The target is an asparagine synthetase B family protein from Bacillus cereus, possibly a single domain of it: MCGIAGWIDWSKDLSHEQETLKKMTDAIIHRGPDAEGHWFSKRAALGHRRLIVIDPEGGLQPMLYKDGNDTIGLTFNGEIYNYQELRKELEEKGHKFQTKSDTEVLLHAYLEWQEDCVQHLNGIFAFGIWDERFGKLMLGRDHLGVKPLFFAQRGSAILFGSELKVLLSHPFVDAEVDKEGLSEI

The starting binder is this nanobody: QVQLVESGGGLVQAGGSLRLSCAASGSPFNSNAMGWYRQAPGKERELVAAIDDENSTKYADSVKGRFTISRDNAKNTVYLQMNSLKPEDTAVYYCNFFETKTRRFVFEFNDYWGKGTPVTVSS

The two are predicted to dock like this:
């Protein structure tokens, strides 16, 4: 069991918001008590909690891809059942892989197909991708909803996480005032 | 592809007024929120005013009572009426459209910005 957290703000510099992201990932420590990952860019703060016993070969998350001066960051909870077939297809298209992880396969599927990448996935998943090249956030979830994903919009900010507690830990969210601003995908 | 074009900026004396316009072109308008931001030299871009798809508005404290944001969905246009201008309002003003696209089990969030229109308020 793993957990994800994210905060995107198109108008605020998030590169120094370590305390806030820490609170968000702490809210889901029970999903991944063994490891915690954080990634900051100017407009994004992504977090991940990992249970190593379930995913000992999963690699570091958030997982990053560098495209010149831009970074694409992925935080992912799930299993991509057809990842070996997808990796082979993506290798034939010129993609180079550094790990055996299905997380990396998802990252390269996004690089190849963007929002259409979910049509190629067979699995259970919830993920968030921040793409600095376009200033774009993509949130995706499997059609059965086995892996939970919630989000809220607050002005120029989007908050997301595996549980509502992630969102409620953020200072922009007041559970008593904005019931309609909290969504499950 | 959405393109945003701001207009209405320029030089004005303190106490004067300007009306900024921002028109969206290139694709159907489907933004949930529109706004105006400004950036003075050496400072971070800051929110000036925002308006959502239900016409609920929000203003920075420094402009409250002086600036009015409005939208015309038929023209895909957002406006900023700026009254009682002060020298500290001098900045480049940027139009912002925030877009949410929903597909089956996928949400995409895009933020669009104009090139900016300079506003200078002389004393």
């Amino acid at each position: 069991m793993c957990g994800i957290a994210g905060w995107i703000d198109w108008s605020k510099d998030l590169s120094h918001e370590q305390e806030t992201l820490k609170k968000m990932t702490d809210a889901i420590i029970h999903r991944g008590p063994d490891a915690e990952g954080h990634w900051f860019s100017k407009r994004a703060a992504l977090g991940h909690r990992r249970l190593i016993v379930i995913d000992p070969e999963g690699g570091l998350q958030p997982m990053l891809y560098k495209d010149g001066n831009d970074t694409i960051g992925l935080t992912f909870n799930g299993e991509i059942y057809n990842y070996q077939e997808l990796r082979k297809e993506l290798e034939e298209k010129g993609h180079k892989f550094q790990t055996k992880s299905d997380t990396e396969v998802l990252l390269h599927a996004y690089l190849e197909w963007q929002e259409d990448c979910v049509q190629h996935l067979n699995g259970i998943f919830a993920f968030g991708i921040w793409d600095e090249r376009f200033g774009k956030l993509m949130l995706g979830r499997d059609h059965l909803g086995v892996k939970p994903l919630f989000f809220a919009q607050r002005g120029s900010a989007i908050l997301f996480g595996s549980e509502l507690k992630v969102l409620l830990s953020h200072p922009f969210v007041d559970a008593e005032v904005d019931k309609e601003g909290l969504s499950e995908i | 592809q959405v393109q945003l074009v701001e207009s209405g900026g320029g030089l004005v004396q303190a106490g004067g007024s300007l009306r900024l316009s921002c028109a969206a072109s290139g694709s159907p308008f489907n933004s949930n929120a529109m706004g105006w931001y400004r950036q003075a030299p050496g400072k971070e871009r800051e929110l000036v005013a925002a308006i959502d798809d239900e016409n609920s508005t929000k203003y920075a404290d420094s402009v409250k009572g002086r600036f009015t944001i409005s939208r015309d969905n038929a023209k895909n246009t957002v406006y900023l009426q700026m009254n009682s201008l002060k020298p500290e309002d001098t900045a480049v003003y940027y139009c912002n459209f925030f877009e949410t696209k929903t597909r089956r089990f996928v949400f995409e969030f895009n933020d669009y910005w104009g090139k900016g229109t300079p506003v200078t308020v002389s004393s």

The site spans target strands that include Lys136 to Arg141, Phe151 and Gln153, a helix carrying Glu115, and loops around Trp10 and Ser156. Numbering is sequential along each chain, not an antibody scheme. All structures here are computed, and every verdict on binding comes from scoring those models, not from measurement.

## Phe98 to Ile

What does changing phenylalanine 98 to isoleucine, in the nanobody's CDR3 loop, do? The mutant is predicted to bind better and becomes the running best. The starting design has no reliable docked position to compare, but Ile98 now rests against the target's Gln153.

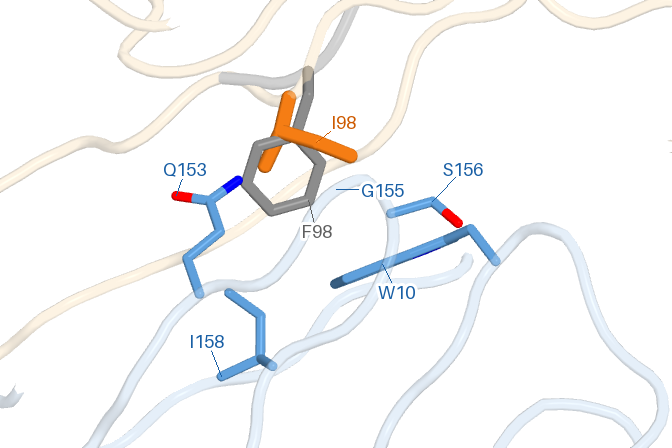
Position 98, with the old phenylalanine gray, the new isoleucine orange, and target residues including Trp10 and Gln153 blue. Here and below, any dashes link polar atoms that lie close in one sampled model; the text counts only contacts that most of the models share.

## Asp111 to Gly

What about aspartate 111 to glycine, also in CDR3? Predicted binding improves, so the change stays. Asp111 leans on the target's Trp10 and hydrogen bonds to it, whereas glycine only grazes Trp10 and Gly135. Lost contacts cannot explain a gain, but glycine's flexibility may help the loop settle.

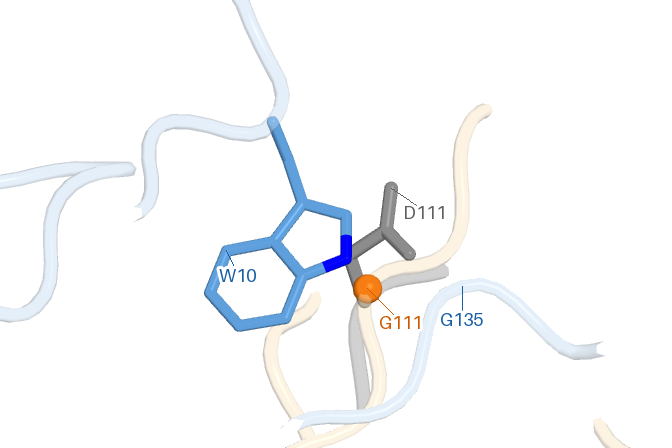
Aspartate 111 to glycine, beside the target's Trp10 and Gly135.

## Positions 98, 105 and 107

How do isoleucine 98 to tryptophan, phenylalanine 105 to glutamine and phenylalanine 107 to tyrosine fare together in CDR3? The mutant is predicted to bind worse and is dropped. Trp98 and Tyr107 keep their predecessors' partners, and Gln105 adds a hydrogen bond to the target's Arg141 backbone. Framework residue Tyr37 loses its bond to the target's Ser156, but no single change can be blamed.

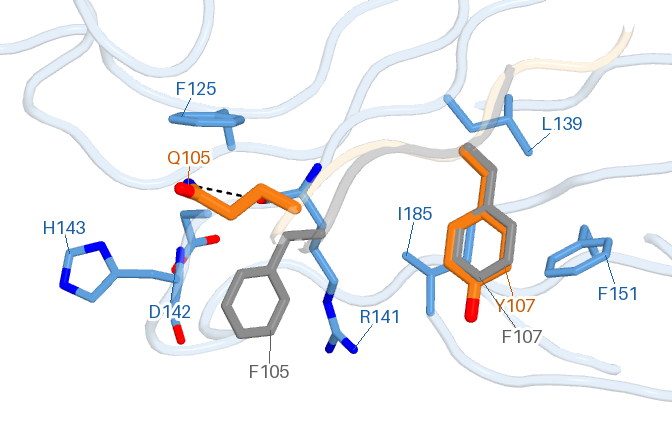
Glutamine 105 and tyrosine 107 replacing phenylalanines, near the target's Arg141, His143 and Phe151.

## Ala33 to Tyr

Over in CDR1, what follows from alanine 33 to tyrosine? The model predicts better binding, and the tyrosine is kept. Alanine just brushes the target's Gln153, while the ring lies across Gly155 and Ser156, plausibly covering surface a methyl cannot reach. New hydrogen bonds also join the binder's Asn32 to Gln153, and its Gly111 backbone to the target's Gly135 backbone.

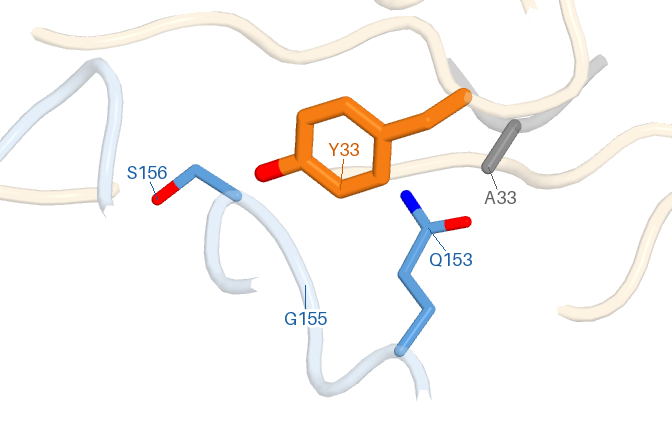
Alanine 33 to tyrosine, with the target's Gln153, Gly155 and Ser156.

## Phe109 to Ile

What happens with phenylalanine 109 to isoleucine in CDR3? Predicted binding is about the same, so Phe109 stays. Its ring sits among the target's Trp10, Leu137, Leu139, Phe151 and Ile158. Isoleucine misses Phe151 but keeps the rest, along with a backbone hydrogen bond to Leu137, suggesting this greasy pocket does not require a ring.

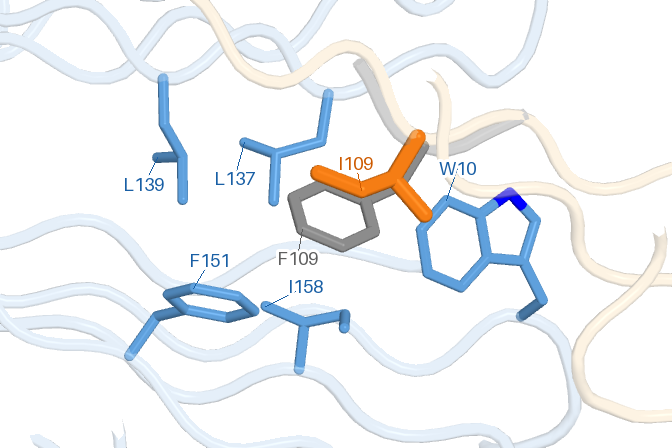
Phenylalanine 109 to isoleucine, among the target's Trp10, Leu137, Leu139, Phe151 and Ile158.

## Positions 102, 107 and 108

What if CDR3 takes threonine 102 to arginine, phenylalanine 107 to isoleucine and glutamate 108 to valine? This mutant is predicted to bind better, and all three carry forward. Arg102 skims the target's Phe151, while Ile107 contacts both Phe151 and Ile185. Val108 gives up a salt bridge with the target's Lys136 but removes a negative charge beside Glu115. Relieving that repulsion may help, though this mutant cannot divide the credit.

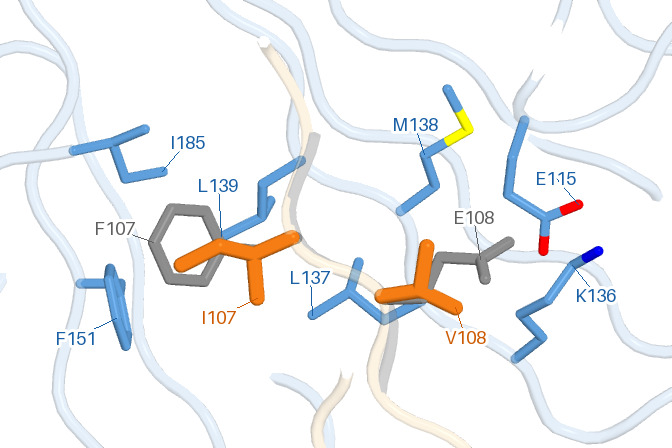
Phenylalanine 107 to isoleucine and glutamate 108 to valine, with the target's Glu115, Lys136, Phe151 and Ile185.

## Positions 32, 106 and 109

How does the binder take asparagine 32 to aspartate in CDR1, with valine 106 to asparagine and phenylalanine 109 to glutamate in CDR3? Predicted binding is far worse, and none is kept. Asp32 loses the hydrogen bond to the target's Gln153, and Asn106 loses valine's snug contact with Val118 and Met138. Glu109 bonds to Gln153 but brings charge into the hydrophobic pocket. Any of these could be costly.

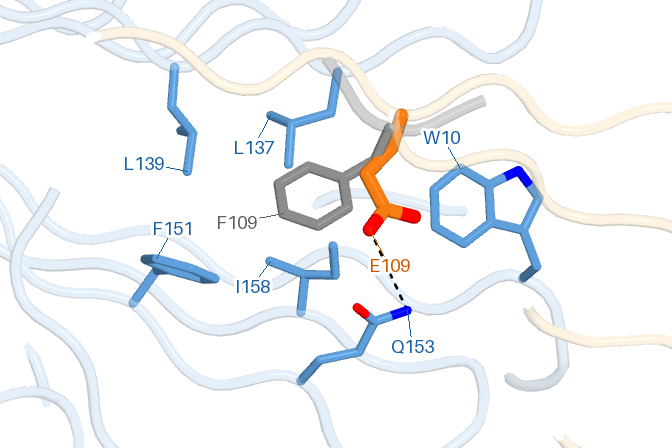
Phenylalanine 109 to glutamate, near the target's Trp10, Gln153 and Ile158.

## Phe105 to Tyr

Does phenylalanine 105 to tyrosine matter? The prediction hardly moves, and the running best stands. Both rings rest on the target's His143, and the backbone bond to Arg141 persists. The hydroxyl finds no new partner.

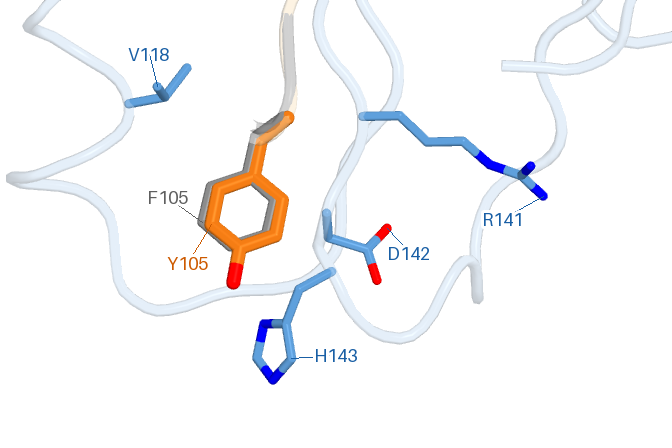
Phenylalanine 105 to tyrosine, by the target's Arg141 and His143.

## Val106 to Leu

And valine 106 to leucine? It is predicted to bind about as well, so valine remains. Leucine keeps the target's Val118 and Met138 and also reaches Glu115, which gains a salt bridge with the binder's Arg103. The extra contacts bring no evident benefit.

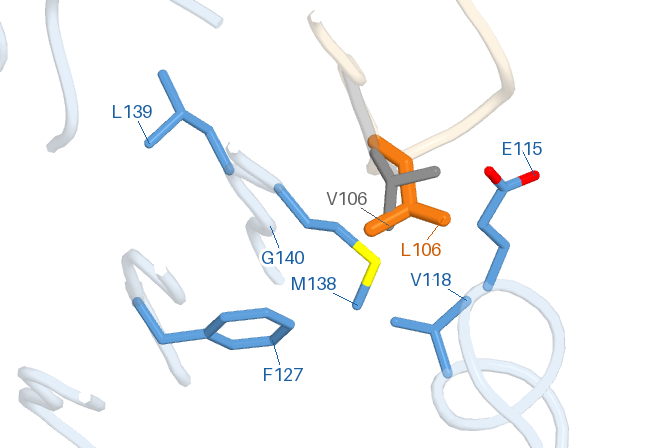
Valine 106 to leucine, with the target's Glu115, Val118 and Met138.

## Ile98 to Lys

What comes of isoleucine 98 to lysine? The mutant is predicted to bind far worse and is discarded. Ile98 now nestles against the target's Trp10 and Ser156. Lysine keeps Trp10 and bonds to the Gly155 backbone, but the binder's Asn32 lets go of Gln153. The new bond probably cannot pay for tucking in a charge.

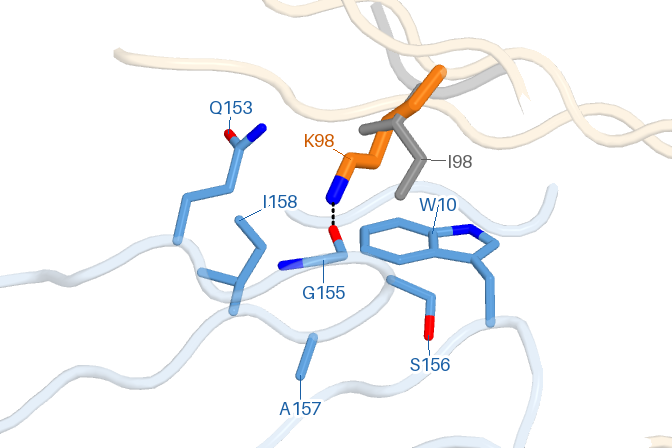
Isoleucine 98 to lysine, near the target's Trp10, Gln153 and Gly155.

## Ile107 to Phe

What about reversing isoleucine 107 to phenylalanine? Binding is predicted to be worse, so Ile107 stays. Both residues touch the target's Phe151 and Ile185 and bond to the Leu139 backbone, so the contacts do not explain the difference. Still, this reversal suggests isoleucine contributed to the earlier triple mutant's gain.

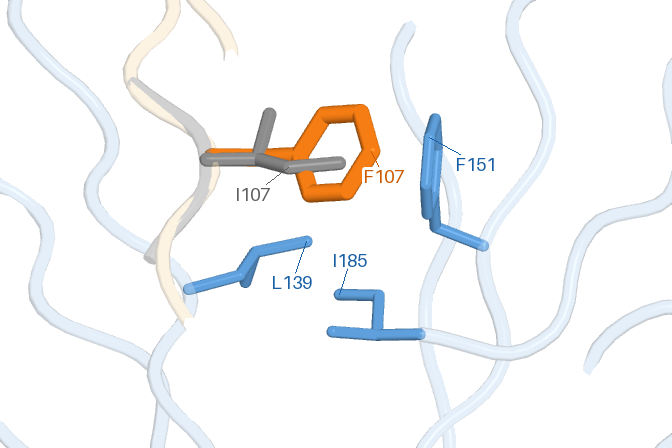
Isoleucine 107 to phenylalanine, against the target's Leu139, Phe151 and Ile185.

## Ile98 to Asn

How does isoleucine 98 to asparagine fare? It is predicted to bind far worse and is not kept. Asparagine loses the target's Trp10 and only brushes Gln153, Gly155 and Ser156, while the binder's Asn32 again loses its bond. Avoiding charge is apparently not enough, and a compact hydrophobe seems to fit best.

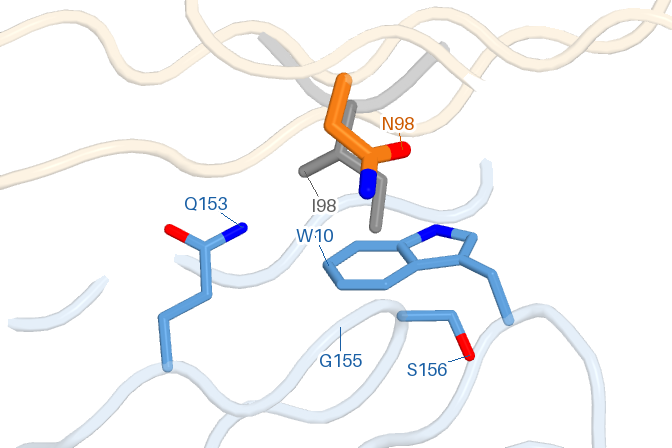
Isoleucine 98 to asparagine, with the target's Trp10, Gln153, Gly155 and Ser156.

## Asn32 to Thr

What does asparagine 32 to threonine do? Better binding is predicted, making this the running best. Threonine preserves the hydrogen bond to the target's Gln153, and the binder's Lys101 gains a salt bridge with Glu115. That bridge is some way from the change, so the cause is uncertain.

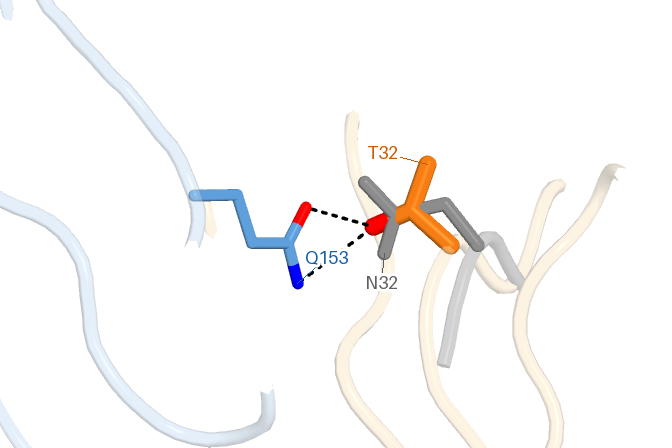
Asparagine 32 to threonine, beside the target's Gln153.

## Positions 102, 105 and 109

What if arginine 102 to lysine joins phenylalanine 105 to tyrosine and phenylalanine 109 to histidine? The combination is predicted to bind worse and is dropped. Lys102 leaves the target's Phe151, His109 loses Leu139, and the binder's Lys101 bridge disappears. Tyr105 was neutral alone, so the more polar ring in the pocket is a plausible suspect, though not isolated.

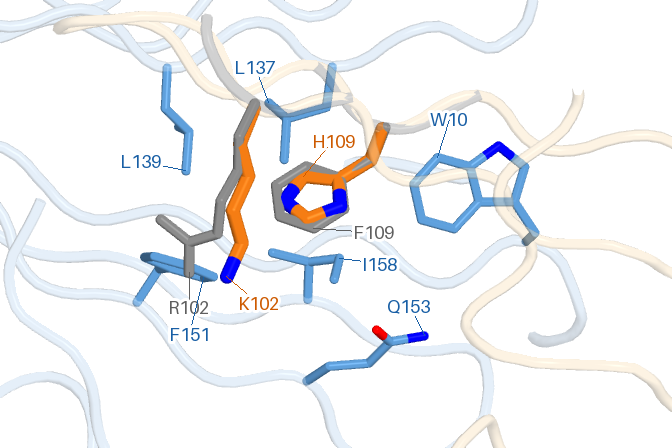
Phenylalanine 109 to histidine and arginine 102 to lysine, with the target's Trp10, Leu139 and Phe151.

## Val108 to Thr

Does valine 108 to threonine make a difference? Predicted binding holds about level, and valine stays. Threonine keeps the target's Met138 and trades Lys136 for Glu115, while the binder's Lys101 bridge goes. A small polar group seems tolerable here.

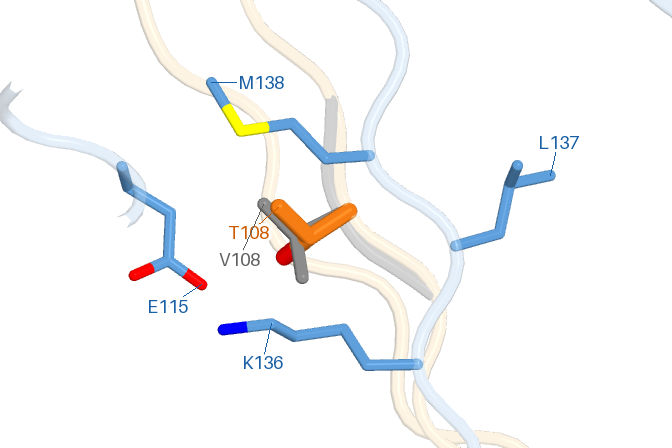
Valine 108 to threonine, among the target's Glu115, Lys136 and Met138.

## Tyr33 to Leu

What follows from tyrosine 33 to leucine? The model predicts far worse binding, so tyrosine remains. Leucine touches the target's Gly155 but not Ser156, and the binder also loses its Lys101 bridge and Tyr37's hydrogen bond to the target's Ser11. With alanine also inferior, a broad ring seems to suit this loop.

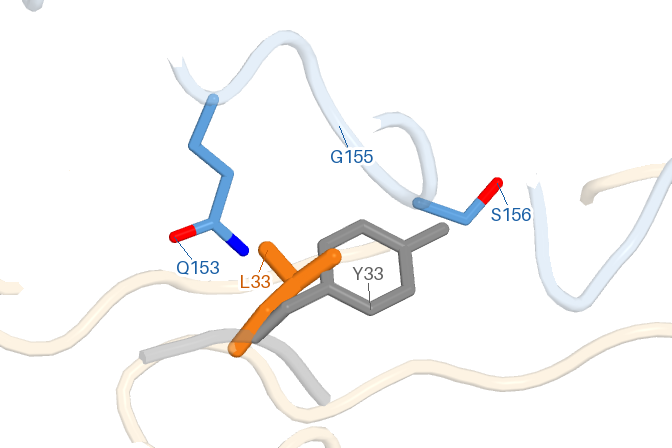
Tyrosine 33 to leucine, over the target's Gly155 and Ser156.

## Phe105 to Lys

What about phenylalanine 105 to lysine? Binding is predicted to be essentially unchanged, and phenylalanine stays. Lysine keeps the target's His143 and the Arg141 backbone bond, and adds Val118. The binder's Lys101 bridge again vanishes without evident cost, so it looks dispensable.

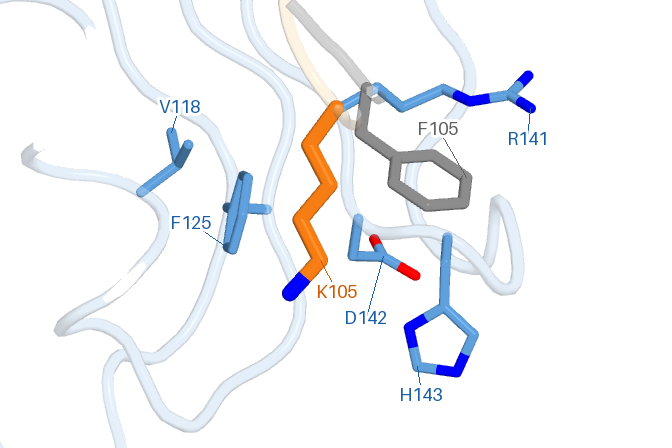
Phenylalanine 105 to lysine, near the target's Val118, Arg141 and His143.

## What this target wants

The best design overall is the Thr32 mutant, with a confidently modelled interface and far better predicted binding than the start: QVQLVESGGGLVQAGGSLRLSCAASGSPFNSTYMGWYRQAPGKERELVAAIDDENSTKYADSVKGRFTISRDNAKNTVYLQMNSLKPEDTAVYYCNFIETKRRRFVIVFNGYWGKGTPVTVSS

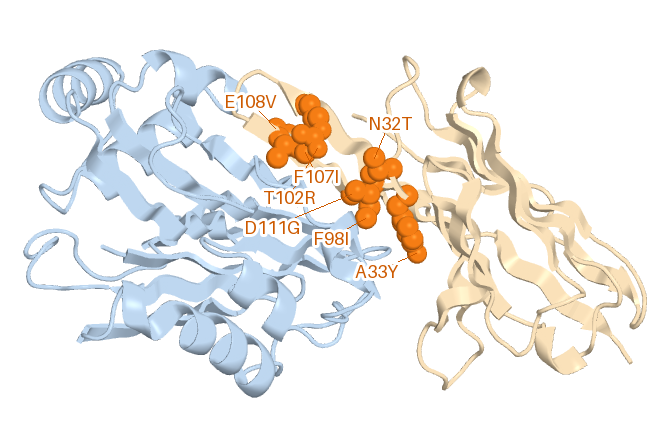
The final complex, target pale blue and binder pale orange, with changed side chains as orange spheres.

The predictions favor a CDR3 that runs alongside a target strand, with binder positions 105, 107, 109 and 111 making backbone hydrogen bonds to Arg141, Leu139, Leu137 and Gly135. On the binder, they favor isoleucine at 98 against the target's Trp10, isoleucine at 107 against Phe151 and Ile185, phenylalanine or isoleucine in the pocket at 109, and glycine at 111. In CDR1, they favor Thr32 bonding to the target's Gln153 and Tyr33 covering Gly155 and Ser156.

Binder position 105 tolerates a ring or lysine, 106 valine or leucine, and 108 valine or threonine. The models argue against polar or charged residues at 98, phenylalanine at 107 and smaller aliphatic residues at 33. Polar residues at 109 and an acid at 108 also look unfavorable, though that evidence comes only from combined changes.